# Fitting a nanobody to GroES

The only tyrosine in the target, the bacterial co-chaperonin GroES, sat on a strand within the site covered by this nanobody. The structures here were all computed, and every verdict on binding was drawn from them without any measurement.

Target sequence: MKIQPLGDRVVVKPIEQESKTKSGIIIPDTVEKEKPEQAEVLAVGPGKMLENGQRQIMEVQVGQKVMFKKWAPDEVEIDKQKYLIIKSEDVIAIVE

Starting nanobody: QVQLQESGGGLVQAGGSLRLSCAASGSFDVVLEMGWYRQAPGKLRELVAAILLSGSATYADSVKGRFTISRDNAKNTVYLQMNSLKAEDTAVYYCNAWVGYPGYIEEYWGQGTQVTVSS

Here is the predicted structure of the unmutated complex.
Amino acid sequence: MKIQPLGDRVVVKPIEQESKTKSGIIIPDTVEKEKPEQAEVLAVGPGKMLENGQRQIMEVQVGQKVMFKKWAPDEVEIDKQKYLIIKSEDVIAIVE
Amino acid sequence: QVQLQESGGGLVQAGGSLRLSCAASGSFDVVLEMGWYRQAPGKLRELVAAILLSGSATYADSVKGRFTISRDNAKNTVYLQMNSLKAEDTAVYYCNAWVGYPGYIEEYWGQGTQVTVSS
Repeated sequence: MKIQPLGDRVVVKPIEQESKTKSGIIIPDTVEKEKPEQAEVLAVGPGKMLENGQRQIMEVQVGQKVMFKKWAPDEVEIDKQKYLIIKSEDVIAIVE
Repeated sequence: QVQLQESGGGLVQAGGSLRLSCAASGSFDVVLEMGWYRQAPGKLRELVAAILLSGSATYADSVKGRFTISRDNAKNTVYLQMNSLKAEDTAVYYCNAWVGYPGYIEEYWGQGTQVTVSS
């Protein structure tokens, strides 16, 4: 299968997150459900075509870890694994 | 084109161990995700484990604690250490990879390697 993200779309693979802080404080389930999700970037679109004929500069790169809004992505299941397609505007941060 | 070459399968007694290897070769920018699937006769192919370029790994519930996936990014090679093998682990094991190119990713499969666990 071949996946080519269009416009400002980014294909990412979700990463599991820790549910505890370093101090051992247990994070309540409600707070955990509100946390931004993290994923690894697999493919980056060319950017939206702008009115001046130039492409939007994409700030994310393949291989980076990113945070995004939990309900922003579209899910794609391939061979029983989840992949996410998200808009660049819904990416909150790059995690180094 | 990308080729995936599996090795390390074979016959082993229950409770034993095997280590599978799979090397990616060909023309590509980066191997992004590598993993192992298995298929027993008359069953659907199922995920066993997968590992991202960063080393973040996912496991099927049935193999957690017994199997360990790892990768050598310099060699574009994925490994599956299979411990405490059971008869239910008998299957053909397929290497899988998502390979990066400019602007897209593409999925590739190996030919498979047989793992047989005797009781």

Numbering is sequential along each chain, with no antibody scheme applied. In the starting model, target Tyr83 hydrogen-bonded to the nanobody's Glu33 in CDR1 and Trp98 in CDR3. CDR2 hydrogen-bonded to target Glu40, CDR3 paired its backbone with target Met1 and Ile3, and the framework met target Asp79 and Gln81.

All mutations were in the nanobody. Each variant was built on and compared with the best design so far, which I call the reference.

## The CDR loops around target Leu42 and Lys13

Under the p.Leu32Lys variant, the predicted interaction with GroES was strongly disfavoured. Leu32 in CDR1 had rested against target Leu42 and Val62, and with lysine the nanobody could not be placed reliably. A charge against that hydrophobic patch was probably costly.

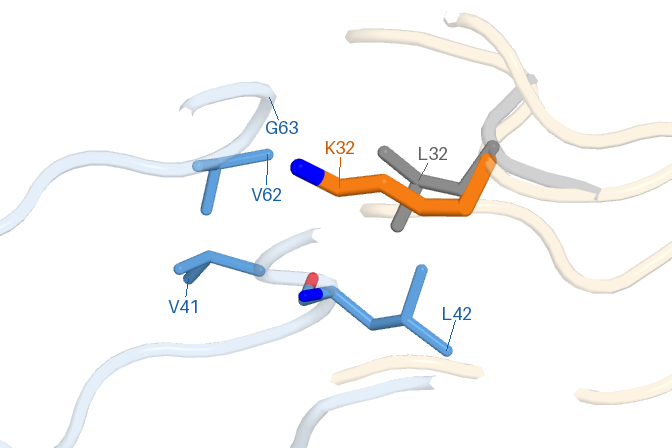
The p.Leu32Lys variant laid onto the earlier pose near target Leu42 and Val62, with the old side chain gray, the new one orange and target residues blue. Throughout, dashed lines are the polar contacts of just the one model drawn; some don't hold up in repeat predictions, and the text doesn't count them.

Next came p.Gly103Leu, which left predicted binding about the same. Gly103 in CDR3 grazed target Gln4, Pro5 and Val44, while leucine brushed Gln4, Pro5 and Pro46. The added side chain found room but little grip, and it was not kept.

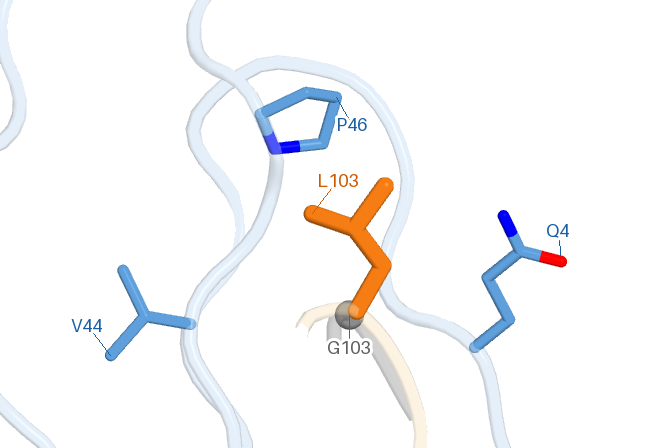
Close-up of p.Gly103Leu with target Gln4, Val44 and Pro46.

The outcome of p.Glu33Tyr + p.Ser56Gly was a much less stable predicted complex. Glu33 had formed a salt bridge with target Lys13 besides its hydrogen bond to Tyr83, and Ser56 in CDR2 had touched target Ile15. No dependable arrangement emerged. Tyrosine may have crowded its neighbours, but the two mutations' effects could not be separated.

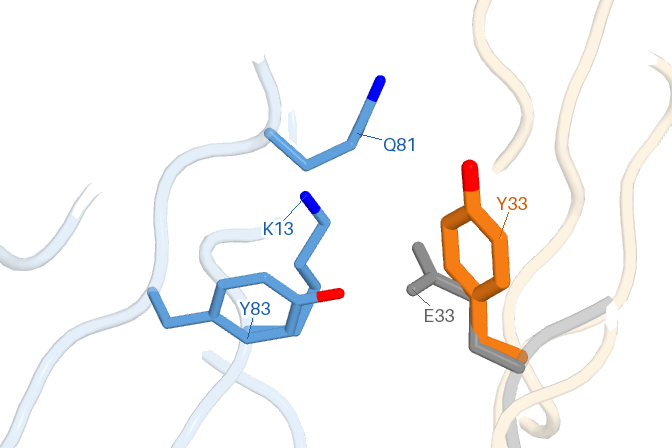
Close-up of p.Glu33Tyr with target Lys13, Gln81 and Tyr83.

For p.Leu32Tyr, the computed effect on binding was very unfavourable. Leucine's fit against target Leu42 and Val62 gave way to an uncertain pose. Taken with the lysine result, this suggested that the patch preferred a modest aliphatic side chain.

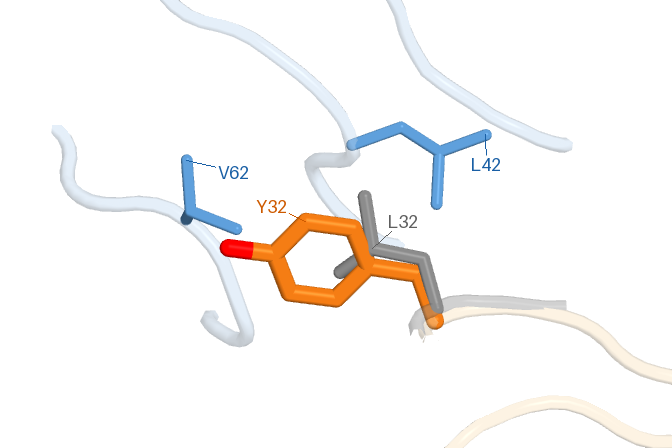
Close-up of p.Leu32Tyr with target Leu42 and Val62.

With p.Leu52Pro, the modelled interaction was heavily disfavoured. Leu52 in CDR2 had lain against target Lys13 and Glu40, and the proline variant had no clear placement. Proline probably lost that packing and may also have distorted the adjoining backbone, where nanobody Leu53 and Ser54 bonded to target Glu40.

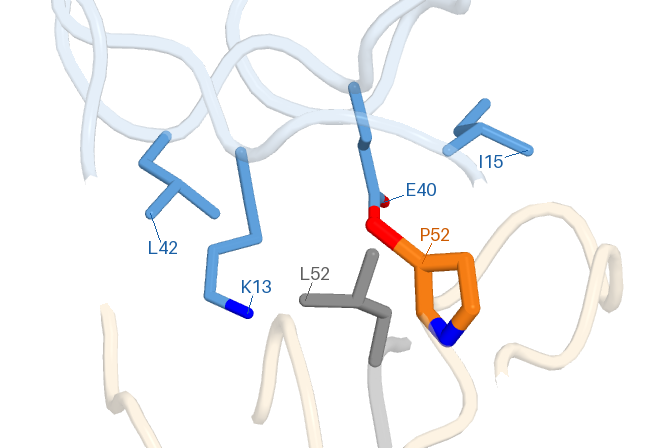
Close-up of p.Leu52Pro with target Lys13, Ile15, Glu40 and Leu42.

Then came p.Ser56Asn, which made no real difference to predicted binding. Asparagine leaned on target Ile15 just as serine had. Exchanging one small polar side chain for another added no new partner, and the reference kept serine.

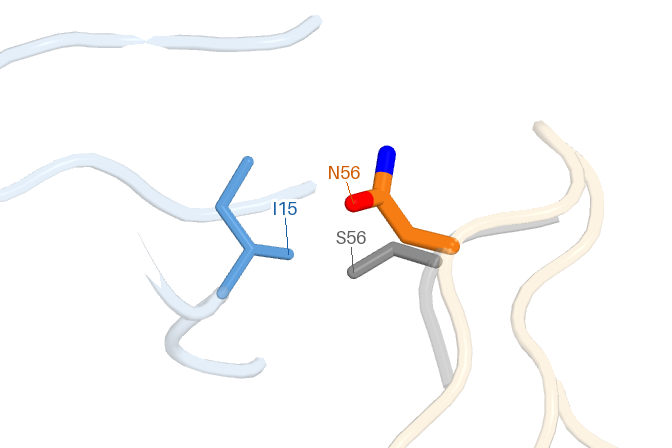
Close-up of p.Ser56Asn with target Ile15.

The result of p.Val30Tyr + p.Leu52Pro was a greatly destabilized predicted complex. Val30 in CDR1 had only skimmed target Val62, while Leu52 had covered target Lys13 and Glu40. The new pose was unresolved. Since proline alone had already done severe damage, this said little about Tyr30.

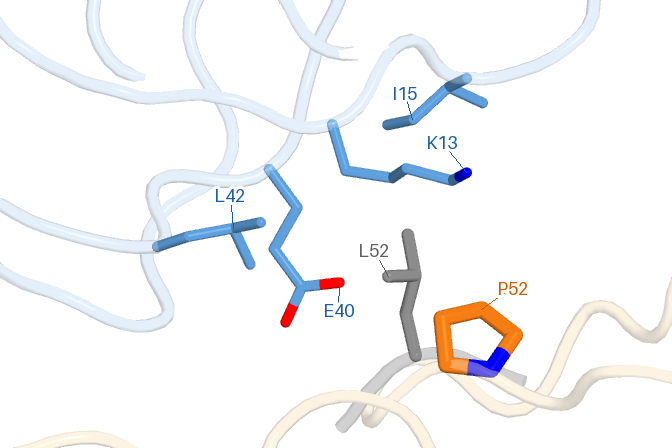
The p.Leu52Pro mutation of this pair, with target Lys13, Ile15, Glu40 and Leu42.

## The target's N-terminal stretch, Lys2 to Glu16

For p.Tyr104Gln, the predicted effect on binding was sharply unfavourable. Tyr104 in CDR3 had lain against target Lys2 and Gln4, and glutamine yielded no trustworthy pose. The broad ring plausibly supported the neighbouring backbone pairing in a way that a flexible amide could not.

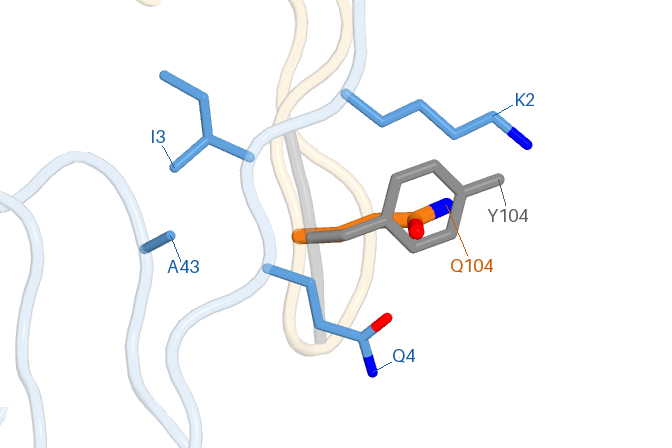
Close-up of p.Tyr104Gln with target Lys2, Ile3, Gln4 and Ala43.

Under p.Leu52Glu, the computed interaction was strongly disfavoured. Leucine's contacts with target Lys13 and Glu40 gave way to an ill-defined complex. Although glutamate could in principle pair with the lysine, it would also face an acid and offer less nonpolar surface.

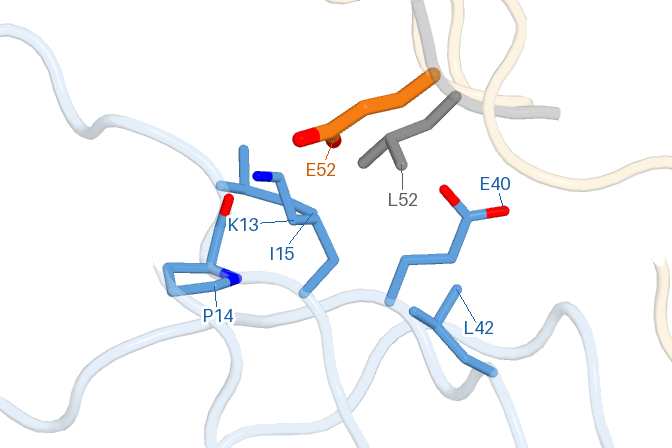
Close-up of p.Leu52Glu with target Lys13, Ile15 and Glu40.

Now consider p.Ser56Trp, which helped predicted binding and became the new reference. Where serine had met only target Ile15, tryptophan spread across Ile15 and Glu16 and hydrogen-bonded to the Glu16 backbone. The large indole apparently reached surface that serine and asparagine could not.

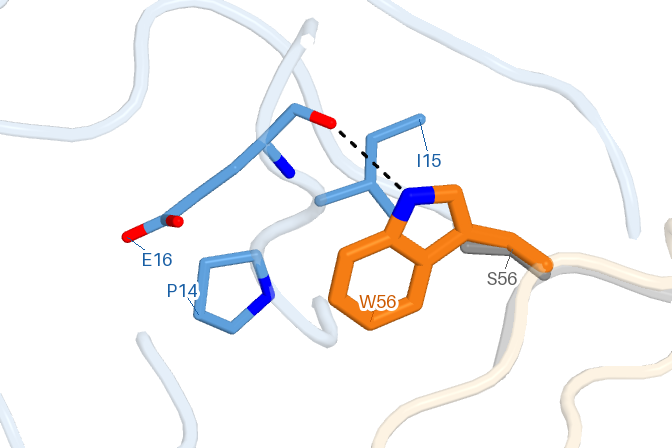
Close-up of p.Ser56Trp with target Pro14, Ile15 and Glu16.

The outcome of p.Leu52Lys was a far less stable modelled complex. No convincing pose replaced leucine's packing against target Lys13 and Glu40. With both charges having failed, the likely explanation was that leucine used the hydrocarbon stems of those residues. Charged neighbours do not always call for a charged partner.

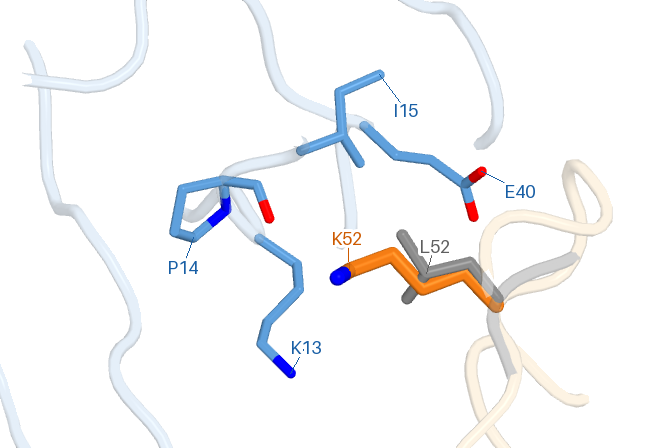
The p.Leu52Lys variant laid onto the earlier pose, with target Lys13, Pro14, Ile15 and Glu40.

For p.Glu33Gly, the expected effect on binding was very unfavourable. Glycine removed the side chain that had bonded to target Lys13 and Tyr83, and the docking became uncertain. Lost polar contact, an empty space or a looser backbone could each have contributed.

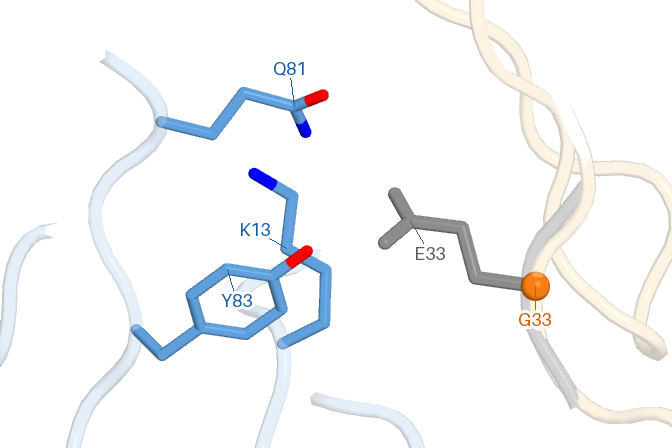
Close-up of p.Glu33Gly with target Lys13, Gln81 and Tyr83.

With p.Trp56Tyr + p.Gly103Asp, the predicted interaction was heavily disfavoured. Trp56 had engaged target Ile15 and Glu16, while Gly103 had lightly touched target Ile3, Gln4, Pro5 and Val44. The variant could not be positioned with confidence. Losing the indole or bringing a charge near mostly nonpolar residues might explain this, but neither mutation was tried alone.

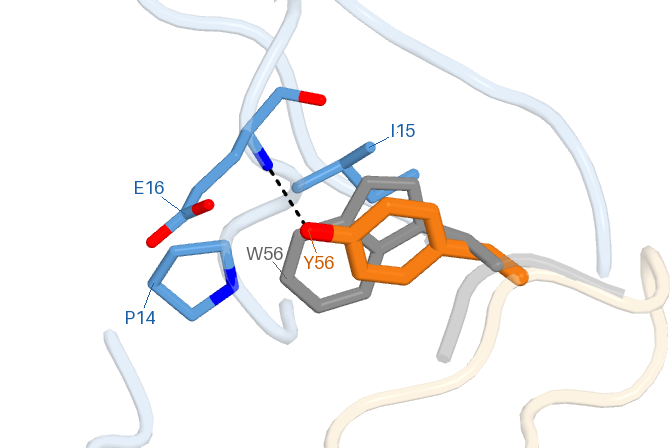
Close-up of p.Trp56Tyr with target Pro14, Ile15 and Glu16.

## CDR1 and CDR2 over the target's strands

Turning to p.Leu32Val, it improved predicted binding and joined Trp56 in the reference. Leucine had touched target Leu42 and Val62, whereas valine kept only Leu42, so the contacts alone did not explain the gain. A compact, branched side chain may have let the loop settle more comfortably while staying hydrophobic.

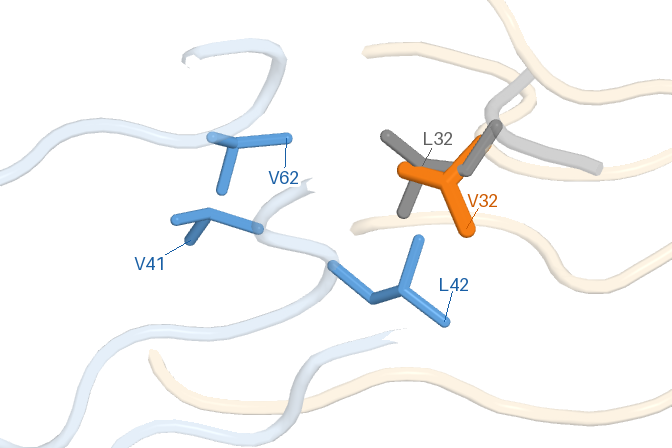
Close-up of p.Leu32Val with target Val41, Leu42 and Val62.

The result of p.Leu52Lys on this updated reference was severe destabilization of the predicted complex. Leucine had still been seated against target Lys13 and Glu40, and lysine again left the pose unresolved. Valine at position 32 had not made this substitution tolerable.

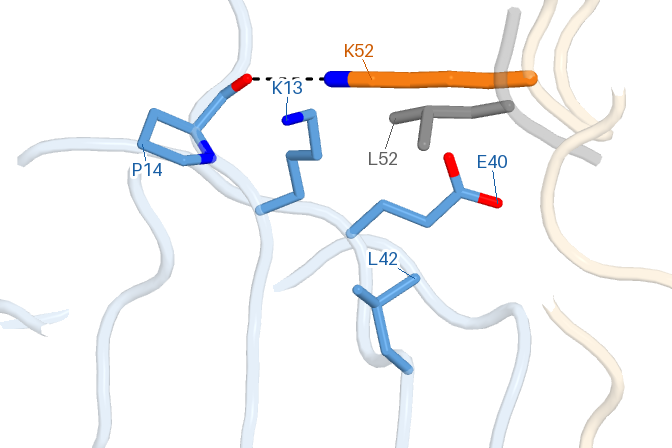
Close-up of p.Leu52Lys with target Lys13, Pro14, Glu40 and Leu42.

For p.Thr58Gln, the computed effect on binding was about neutral. Thr58 in CDR2 had scarcely reached target Gln81, while glutamine hydrogen-bonded to target Lys13. That bond may only have repaid the cost of displacing water and ordering flexible side chains. Threonine stayed.

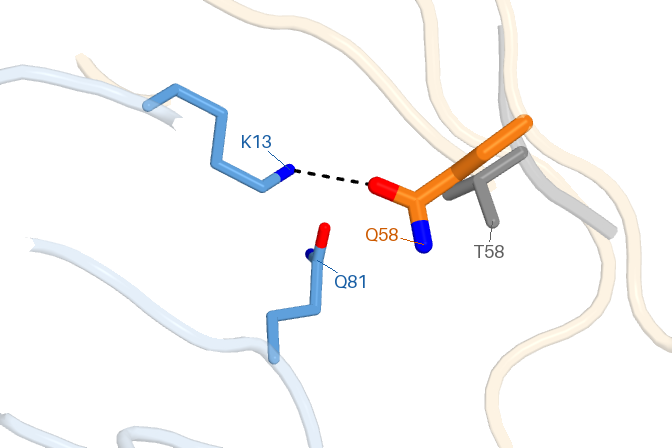
Close-up of p.Thr58Gln with target Lys13 and Gln81.

Under p.Val30Arg + p.Glu33Gln, the predicted interaction was favoured, and both mutations were carried forward. Arg30 settled against target Val62, which valine had only grazed. Gln33 kept the hydrogen bond to target Tyr83 but lost glutamate's packing there and its salt bridge to target Lys13. That bridge was therefore dispensable, at least alongside Arg30. Arginine's longer reach may have helped, though neither mutation could be credited separately.

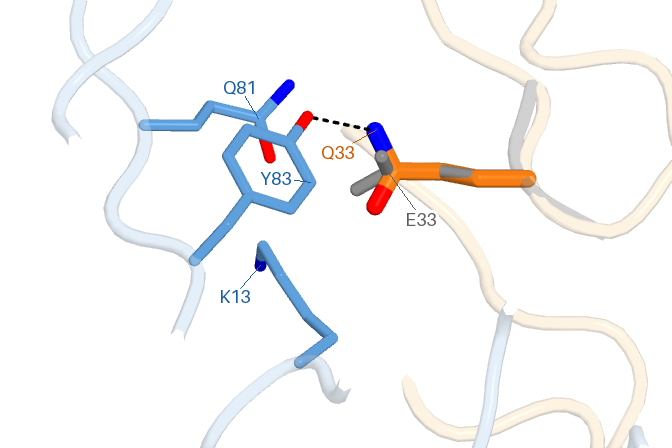
Close-up of p.Glu33Gln with target Lys13, Gln81 and Tyr83.

## The whole interface

The best design was p.Val30Arg + p.Leu32Val + p.Glu33Gln + p.Ser56Trp. It was predicted to bind far better than the starting nanobody, and its interface was modelled with confidence.

Final nanobody: QVQLQESGGGLVQAGGSLRLSCAASGSFDRVVQMGWYRQAPGKLRELVAAILLSGWATYADSVKGRFTISRDNAKNTVYLQMNSLKAEDTAVYYCNAWVGYPGYIEEYWGQGTQVTVSS

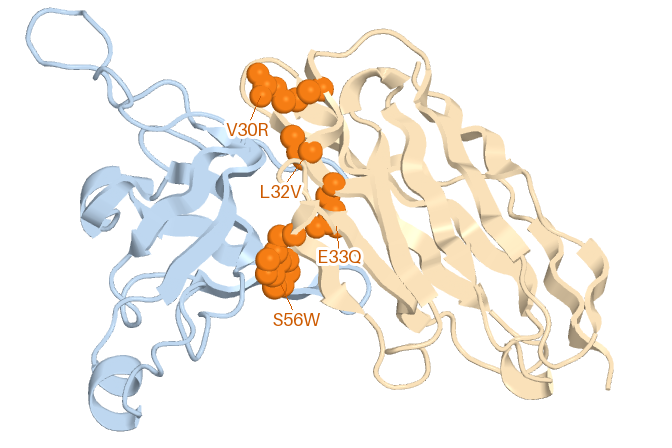
The final complex, with GroES pale blue, the nanobody pale orange and the side chains that differ from the start as orange spheres.

In CDR1, the predictions favoured a compact aliphatic residue at position 32 against target Leu42, and a polar side chain at 33 able to hydrogen-bond to target Tyr83. Glutamine served there together with Arg30 on target Val62. In CDR2, they favoured leucine at 52 across target Lys13 and Glu40, and tryptophan at 56 on target Ile15. Trp56's contacts with target Glu16 were absent from the final model, making Ile15 its more consistent partner.

In CDR3, they favoured keeping the ring of Tyr104 against target Lys2 and Gln4. Several other contacts persisted but were never tested by mutation: nanobody Trp98 against target Met1, Ile3, Ile78 and Tyr83, the backbone pairing of Ile105 and Glu107 with the target's N-terminus, Leu53 and Ser54 with target Glu40, and Tyr37 with target Asp79 and Gln81.

The predictions gave no reward for leucine at nanobody position 103 or glutamine at 58. They argued against lysine or tyrosine at 32, glycine at 33, glutamine at 104, and proline or either charge at 52.